Fitting an antibody to a charged face of proteasome assembly chaperone 3

A protein surface rich in arginine, lysine and glutamate poses an awkward problem for a binder. Charged groups are comfortable in water, and covering them costs energy unless they find new partners. Yet their long carbon stems also offer something to lean against. The site considered here, on proteasome assembly chaperone 3 from the Asgard group, combines helices bearing basic residues, methionines and a tryptophan with loops rich in glutamate.

The target sequence: MDAKNINDFDVETKTGSLRVRVMYLENGLIILLSDSSEFRLGNTAVSIPEGRGRNEPASTTLFSKAMDSTLARTLAERISSWTEKSCILVVSVKDFDRASTMGVMRALKQHLQQE

The starting binder, an antibody Fv: VH: EVQLVESGGGLIQPGGSLRLSCAASGLSISNKKMSWVRQAPGKGLEWVSVIGKTGRTYYADSVKGRFTISRDNSKNTLYLQMNSLRAEDTAVYYCARYVYNSDSWGQGTLVTVSS VL: DIQMTQSPSSLSASVGDRVTITCQASQDVLPFVNWYQQKPGKAPKLLIYDSDRLQTGVPSRFSGSGSGTDFTFTISSLQPEDIATYYCQQEKKYPKTFGQGTRLEIK

Predicted complex (target, then binder):
Amino acid sequence: MDAKNINDFDVETKTGSLRVRVMYLENGLIILLSDSSEFRLGNTAVSIPEGRGRNEPASTTLFSKAMDSTLARTLAERISSWTEKSCILVVSVKDFDRASTMGVMRALKQHLQQE
Amino acid sequence: EVQLVESGGGLIQPGGSLRLSCAASGLSISNKKMSWVRQAPGKGLEWVSVIGKTGRTYYADSVKGRFTISRDNSKNTLYLQMNSLRAEDTAVYYCARYVYNSDSWGQGTLVTVSS
Amino acid sequence: DIQMTQSPSSLSASVGDRVTITCQASQDVLPFVNWYQQKPGKAPKLLIYDSDRLQTGVPSRFSGSGSGTDFTFTISSLQPEDIATYYCQQEKKYPKTFGQGTRLEIK
């Protein structure tokens, strides 16, 4: 049973199972991705949805552990676009690649479109 | 069962205005992503506008500034206010609802803009 | 705006044939491409979402694949009731643009 504002689920990818925690705030979301049994700090992206004068979401990164943060930013932007909310995405996944990102995107889209 | 029924189409002179309605039954349109898609005679589909879960609105460039999407939750009805109509706005207008793994479309209402 | 270019614009095939329609996006749209079927005089119907996921109630002869910019829609064994126009649509960015359509006819 998830806490009132926290939902956990798993995503099966070609490289293994990823754990996802979605934490709902009044004005946004915090989403944690982990390839282990515990959630950890990691490559962090912050995003906002499309808005006045912008037809695309916007994002930036914090506390990056890798040179390429493009995938985390892309995922965060999709989440903000779907939910129309600001998002903090924390990725603690070794070798987070495009295939894993797409798998997570599909699962999160399914989960978040039900709200 | 979900039904969407468009109305308000007709023949109008260039520069005129029309308001299209989309009455929904079998679901509430409150806090749902709802859109308008049009199809000129003999042509393909063209995305026109969407109103998001939080009430944010987006428009195709071809209609921005002239069309306004809105909804009335008490009547469970989506609207498209069309001002400054042009001949190229002639089309069947569909309202549509997208949810994960499901879609609902109305049967469309014809708007003809002709001198 | 992201442009979606379908090929071919029309095609004719026999019952039982394998039919393939392609769609190319002008930018990376990840897997977020839908495929619609539209029969004459009717509203469009969603067949495939997220590039390769089959909508509930849609026959298994329909399938999709692709990610990034190149997407494929396939009918494995064409049936008479599949006469329609088919559209791809990207759902990554506003405006959520459609391809120009592919008209499918039976020989």

Binder residues carry H: for the heavy chain or L: for the light chain, and target residues have no prefix. Numbering is sequential along each chain. All structures and outcomes here are computed, and none is measured in an assay. Each variant is built on, and compared with, the best design so far, called the working design.

In the starting model, the light chain covers much of the helical surface, including R78, M102, M105, R106 and K109. The heavy chain's CDR-H2 loop meets the target around E50 and E84.

The first variant pairs H:Y100→D with L:L30→I, and its predicted effect on binding is neutral. H:Y100 rests against Q110, whereas the aspartate forms a salt bridge with K109. The isoleucine keeps the leucine's contacts with T74, R78 and M105 and adds M102. Elsewhere, L:D50 gains a backbone hydrogen bond to R106, while H:R56 leaves P49 and L:P31 leaves R106. Gains and losses may cancel, and neither replacement is kept.

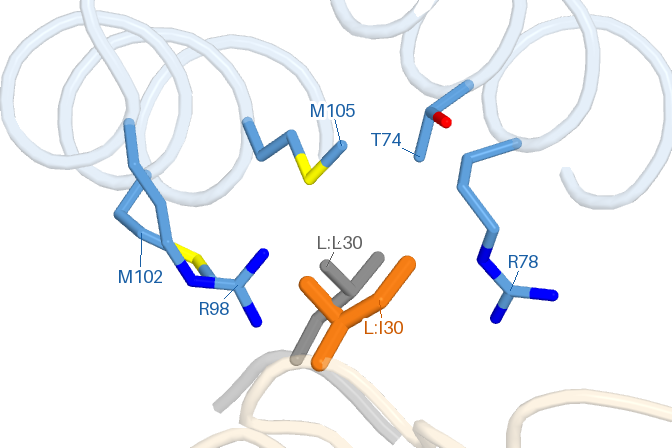
Close-up of L:L30→I near T74, R78, R98, M102 and M105, with the old side chain in gray, the new one in orange and target residues in blue. Each close-up shows one of several predicted models, with close polar atoms joined by dashes; the text counts only contacts that most of the models share.

The predicted affinity of the H:G55→L variant, set against the working design, comes out even. Glycine and leucine alike only graze E84, so the added bulk finds little to hold. H:K33 picks up contacts with S81 and E84, and L:D50 again bonds to R106, but without a clear benefit. The glycine stays.

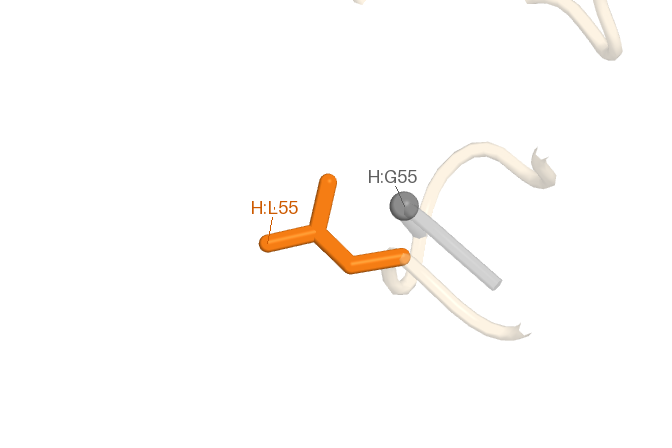
Close-up of H:G55→L, with no target residue near enough to be drawn.

For the variant with H:T54→E and H:Y58→S, the modelled strength of binding holds steady. The glutamate keeps the backbone hydrogen bond to E84 but trades the threonine's other bond to that residue for a salt bridge with K85. Serine gives up the tyrosine's packing and hydrogen bond at E50, and H:R56 slips off P49. The new charge pair may offset those losses. Neither replacement is adopted.

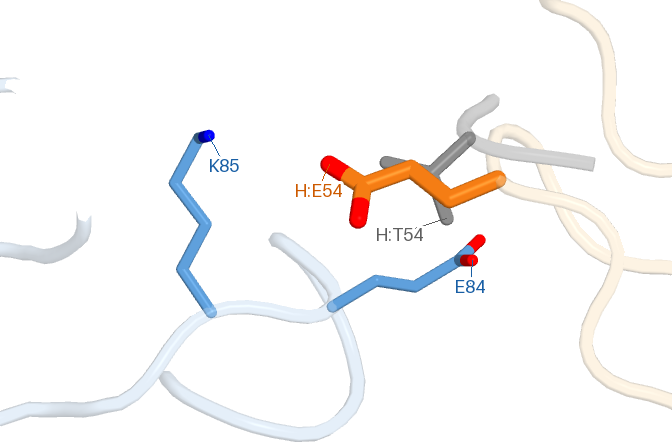
Close-up of H:T54→E with target residues E84 and K85.

With H:G52→Y and L:Y94→V, predicted binding is greatly diminished. Beforehand, H:G52 sits at the fringe of E84 and L:Y94 lies against E50. Afterward, the model cannot place the antibody reliably, so there are no new contacts to read. A ring may crowd the space the glycine leaves, or valine may be too short to reach E50. Both are discarded.

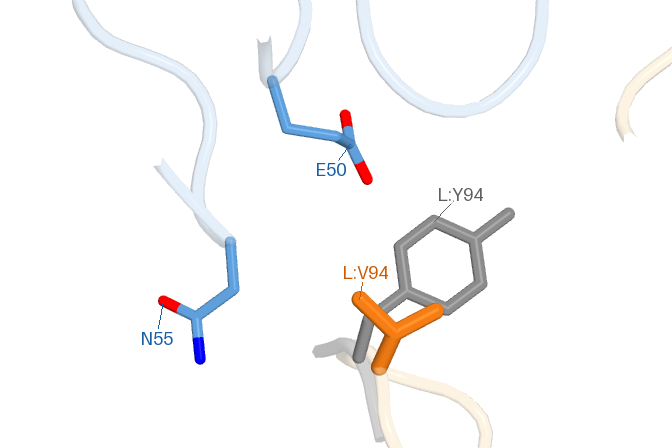
Close-up of L:Y94→V with target residues E50 and N55.

Following L:K92→G, the complex is predicted to be about equally stable. This CDR-L3 residue hydrogen bonds to R78 through its backbone, which glycine does just as well. The lysine side chain seems to contribute little, as might be expected of a positive charge near an arginine. The working design is unchanged.

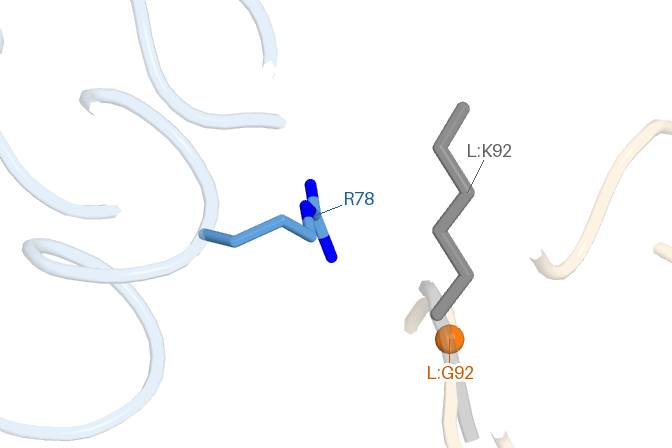
Close-up of L:K92→G with target residue R78.

The combination of L:D28→N and L:E91→L is predicted to be strongly unfavorable for binding. Originally, L:D28 forms a salt bridge with R98 and L:E91 lies just within reach of R78. The variant yields no trustworthy arrangement of the complex. Both replacements remove a negative charge facing a basic surface, a plausible cause, though their shares cannot be separated. Both acids stay.

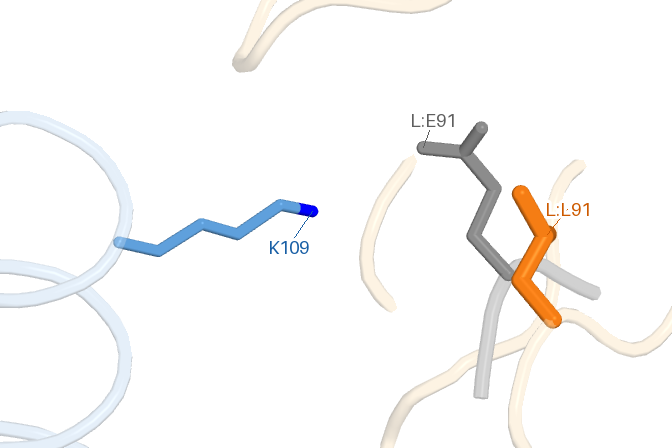
Close-up of L:E91→L with target residue K109.

The computed affinity of the L:K92→F variant comes out ahead. The backbone hydrogen bond to R78 survives, and the ring now lies against that arginine, while L:L30 loses its own contact there. Since removing the lysine with glycine made little difference, the gain probably comes from the new packing more than from the lost charge. This becomes the working design.

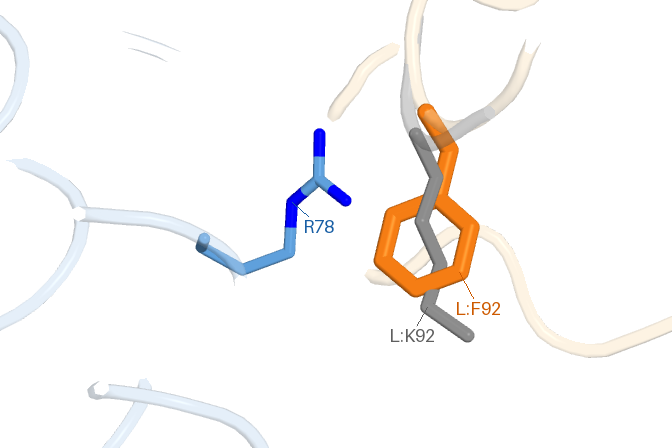
Close-up of L:K92→F with target residue R78.

For H:R56→N, the expected strength of binding persists. The arginine touches P49 and hydrogen bonds to the backbone of E50, whereas the shorter asparagine only skims E50 and E84. H:T54 also loses some packing against E84. These contacts appear dispensable, but nothing is gained by dropping them, and the arginine remains.

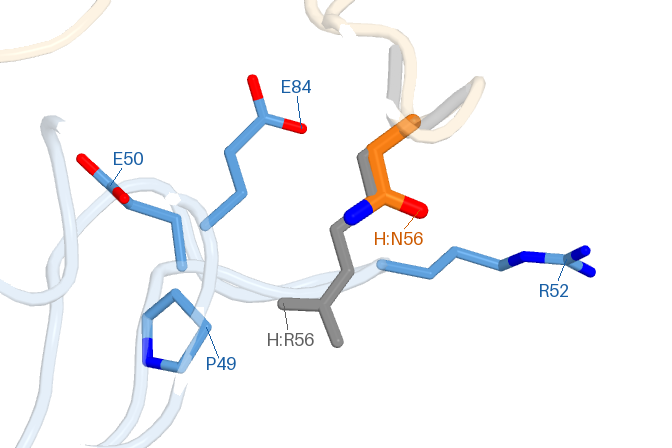
Close-up of H:R56→N with target residues P49, E50, R52 and E84.

With H:G52→L and L:F92→Y, modelled binding is diminished. Leucine presses against E84 where glycine hardly reached it, and tyrosine keeps both the backbone bond and the packing at R78. The contacts alone do not explain the decline. Both variants that enlarge H:G52 fare worse, suggesting a need for glycine, but each carries a second replacement, and here the tyrosine's hydroxyl could also be responsible. Neither is kept.

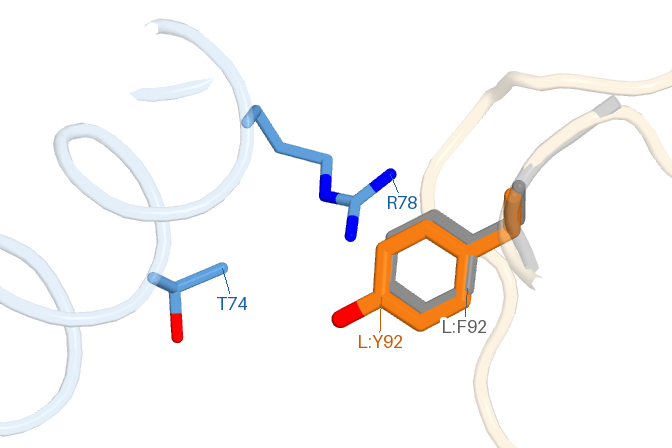
Close-up of L:F92→Y with target residues T74 and R78.

Following L:P31→V and L:D50→S, the complex is predicted to be less stable. Valine touches M102 and R106 just as proline does. Serine, however, gives up the aspartate's salt bridge and packing with K109 and its backbone bond to R106. H:Y100 also loses a contact it has by now made with K109, and gains a hydrogen bond to Q110. The missing acid is the likelier cause, although the valine is not tested alone. The pair is set aside.

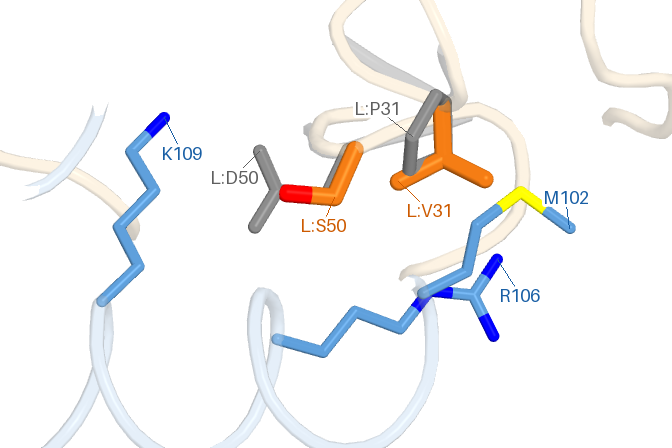
Close-up of L:P31→V and L:D50→S with target residues M102, R106 and K109.

The replacement H:Y100→N has a neutral predicted effect on binding. The tyrosine in CDR-H3 leans on K109 and Q110, and asparagine exchanges that packing for a hydrogen bond to K109. Together with the earlier aspartate variant, this suggests a position that can engage the helix in several ways. Tyrosine is retained.

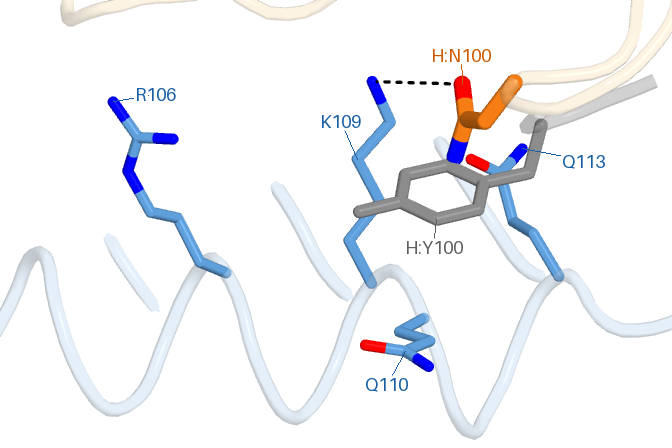
Close-up of H:Y100→N with target residues R106, K109, Q110 and Q113.

Set against the working design, the predicted affinity of L:P31→F comes out ahead. Proline in CDR-L1 contacts M102 and R106, and phenylalanine keeps both while reaching M105. H:Y100 also extends to Q113. Flexible, nonpolar methionine side chains mold well around aromatic rings, so fuller coverage of this patch is a reasonable explanation. The phenylalanine joins the working design.

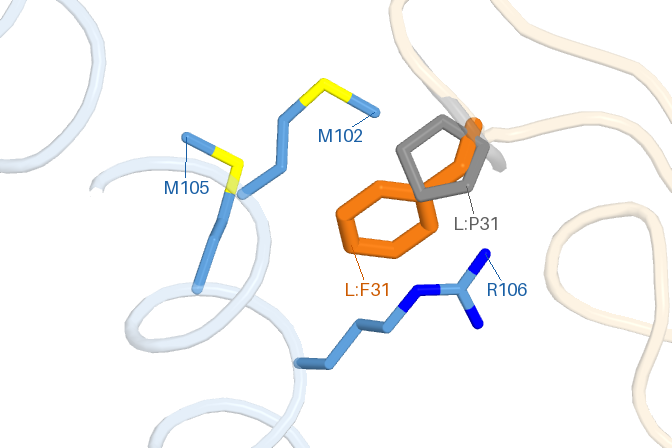
Close-up of L:P31→F with target residues M102, M105 and R106.

For H:Y59→K, the computed strength of binding is about the same. Neither residue makes a lasting contact with the target, which probably explains why such a different side chain matters so little. The replacement is not carried forward.

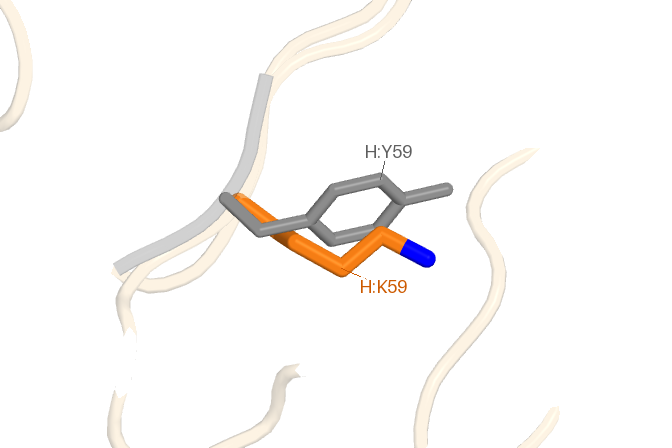
Close-up of H:Y59→K, with no target residue near enough to be drawn.

With H:Y58→F and L:F32→L, predicted binding is enhanced. Without its hydroxyl, H:F58 loses the hydrogen bond to the E50 backbone but lies against both E50 and G51. L:F32 spans R78, W82, M105 and K109, while the smaller leucine keeps only K109. Meanwhile, L:L30 gains packing against T74, R78 and M102. Trimming the residue next to the new L:F31 may let the loop settle more snugly, though either replacement could supply the gain. Both enter the working design.

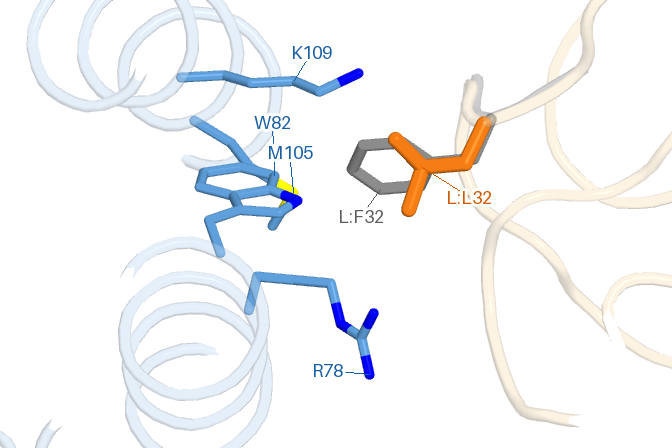
Close-up of L:F32→L with target residues R78, W82, M105 and K109.

Following L:D52→N, the modelled complex is about equally stable. A salt bridge with R106 becomes a hydrogen bond to the same residue. A neutral polar partner seems sufficient here, perhaps because L:D50 still provides negative charge nearby. The aspartate stays.

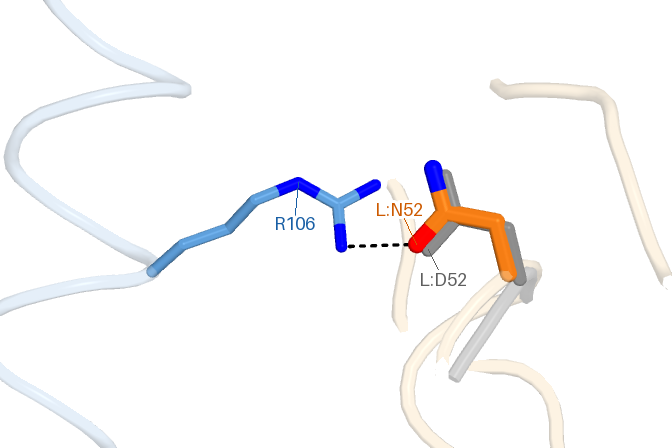
Close-up of L:D52→N with target residue R106.

The pairing of H:Y100→F and L:F92→L is predicted to be neutral for binding. H:F100 covers K109, Q110 and Q113 as the tyrosine does, and L:L92 preserves the backbone bond and packing at R78. This suggests that position 92 benefits from nonpolar bulk without strictly needing a ring. Neither replacement is taken up.

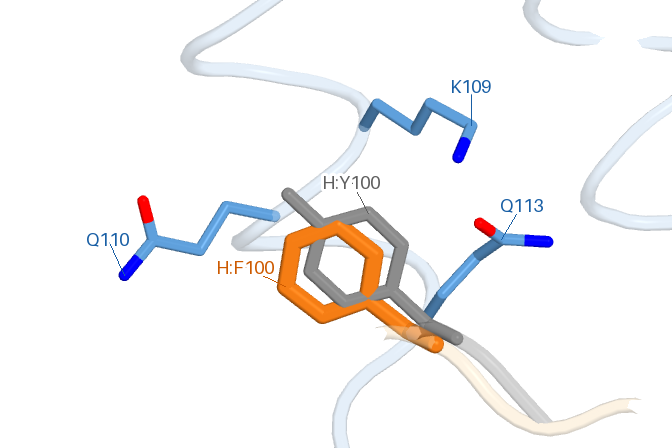
Close-up of H:Y100→F with target residues K109, Q110 and Q113.

The expected affinity of the L:K93→R variant comes out even. Both residues lie along E56 and form a salt bridge with it, so either long, positive side chain appears to serve. The lysine remains.

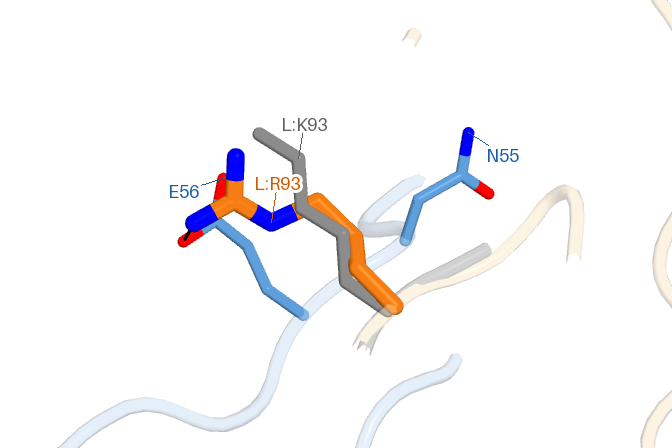
Close-up of L:K93→R with target residues N55 and E56.

The best design overall carries H:Y58→F, L:P31→F, L:F32→L and L:K92→F. It is predicted to bind far better than the starting antibody, and its interface is modelled with confidence.

The final sequence: VH: EVQLVESGGGLIQPGGSLRLSCAASGLSISNKKMSWVRQAPGKGLEWVSVIGKTGRTFYADSVKGRFTISRDNSKNTLYLQMNSLRAEDTAVYYCARYVYNSDSWGQGTLVTVSS VL: DIQMTQSPSSLSASVGDRVTITCQASQDVLFLVNWYQQKPGKAPKLLIYDSDRLQTGVPSRFSGSGSGTDFTFTISSLQPEDIATYYCQQEFKYPKTFGQGTRLEIK

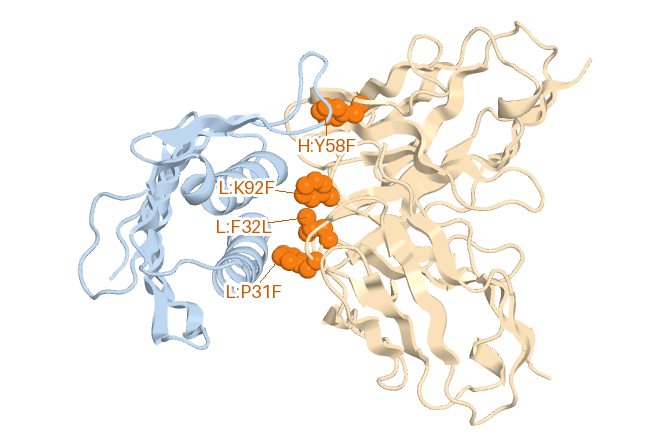
The whole final complex, with the target in pale blue, the binder in pale orange and side chains that differ from the start as orange spheres.

For this target, the predictions favor nonpolar packing on the helices, bordered by complementary charges. The clearest preferences are for phenylalanine at L:31, over M102, M105 and R106, and a sizable nonpolar residue at L:92, against R78. L:L30 fills out that patch, and L:L32 with H:F58 is favored as a pair.

Around this core, the models support keeping L:D50 against K109, L:D28 against R98 and L:E91 near R78, although each was replaced only alongside another change. L:52 accepts an acid or an amide facing R106, and L:93 takes either lysine or arginine facing E56. On the target's loops, H:K53 and H:T54 hold E84 through backbone hydrogen bonds, while L:Y94 meets E50 and N55. H:55, H:56, H:59 and H:100 tolerate the replacements tried. The predictions advise against stripping several acids from the light chain and, more tentatively, against enlarging H:G52 or shrinking L:Y94.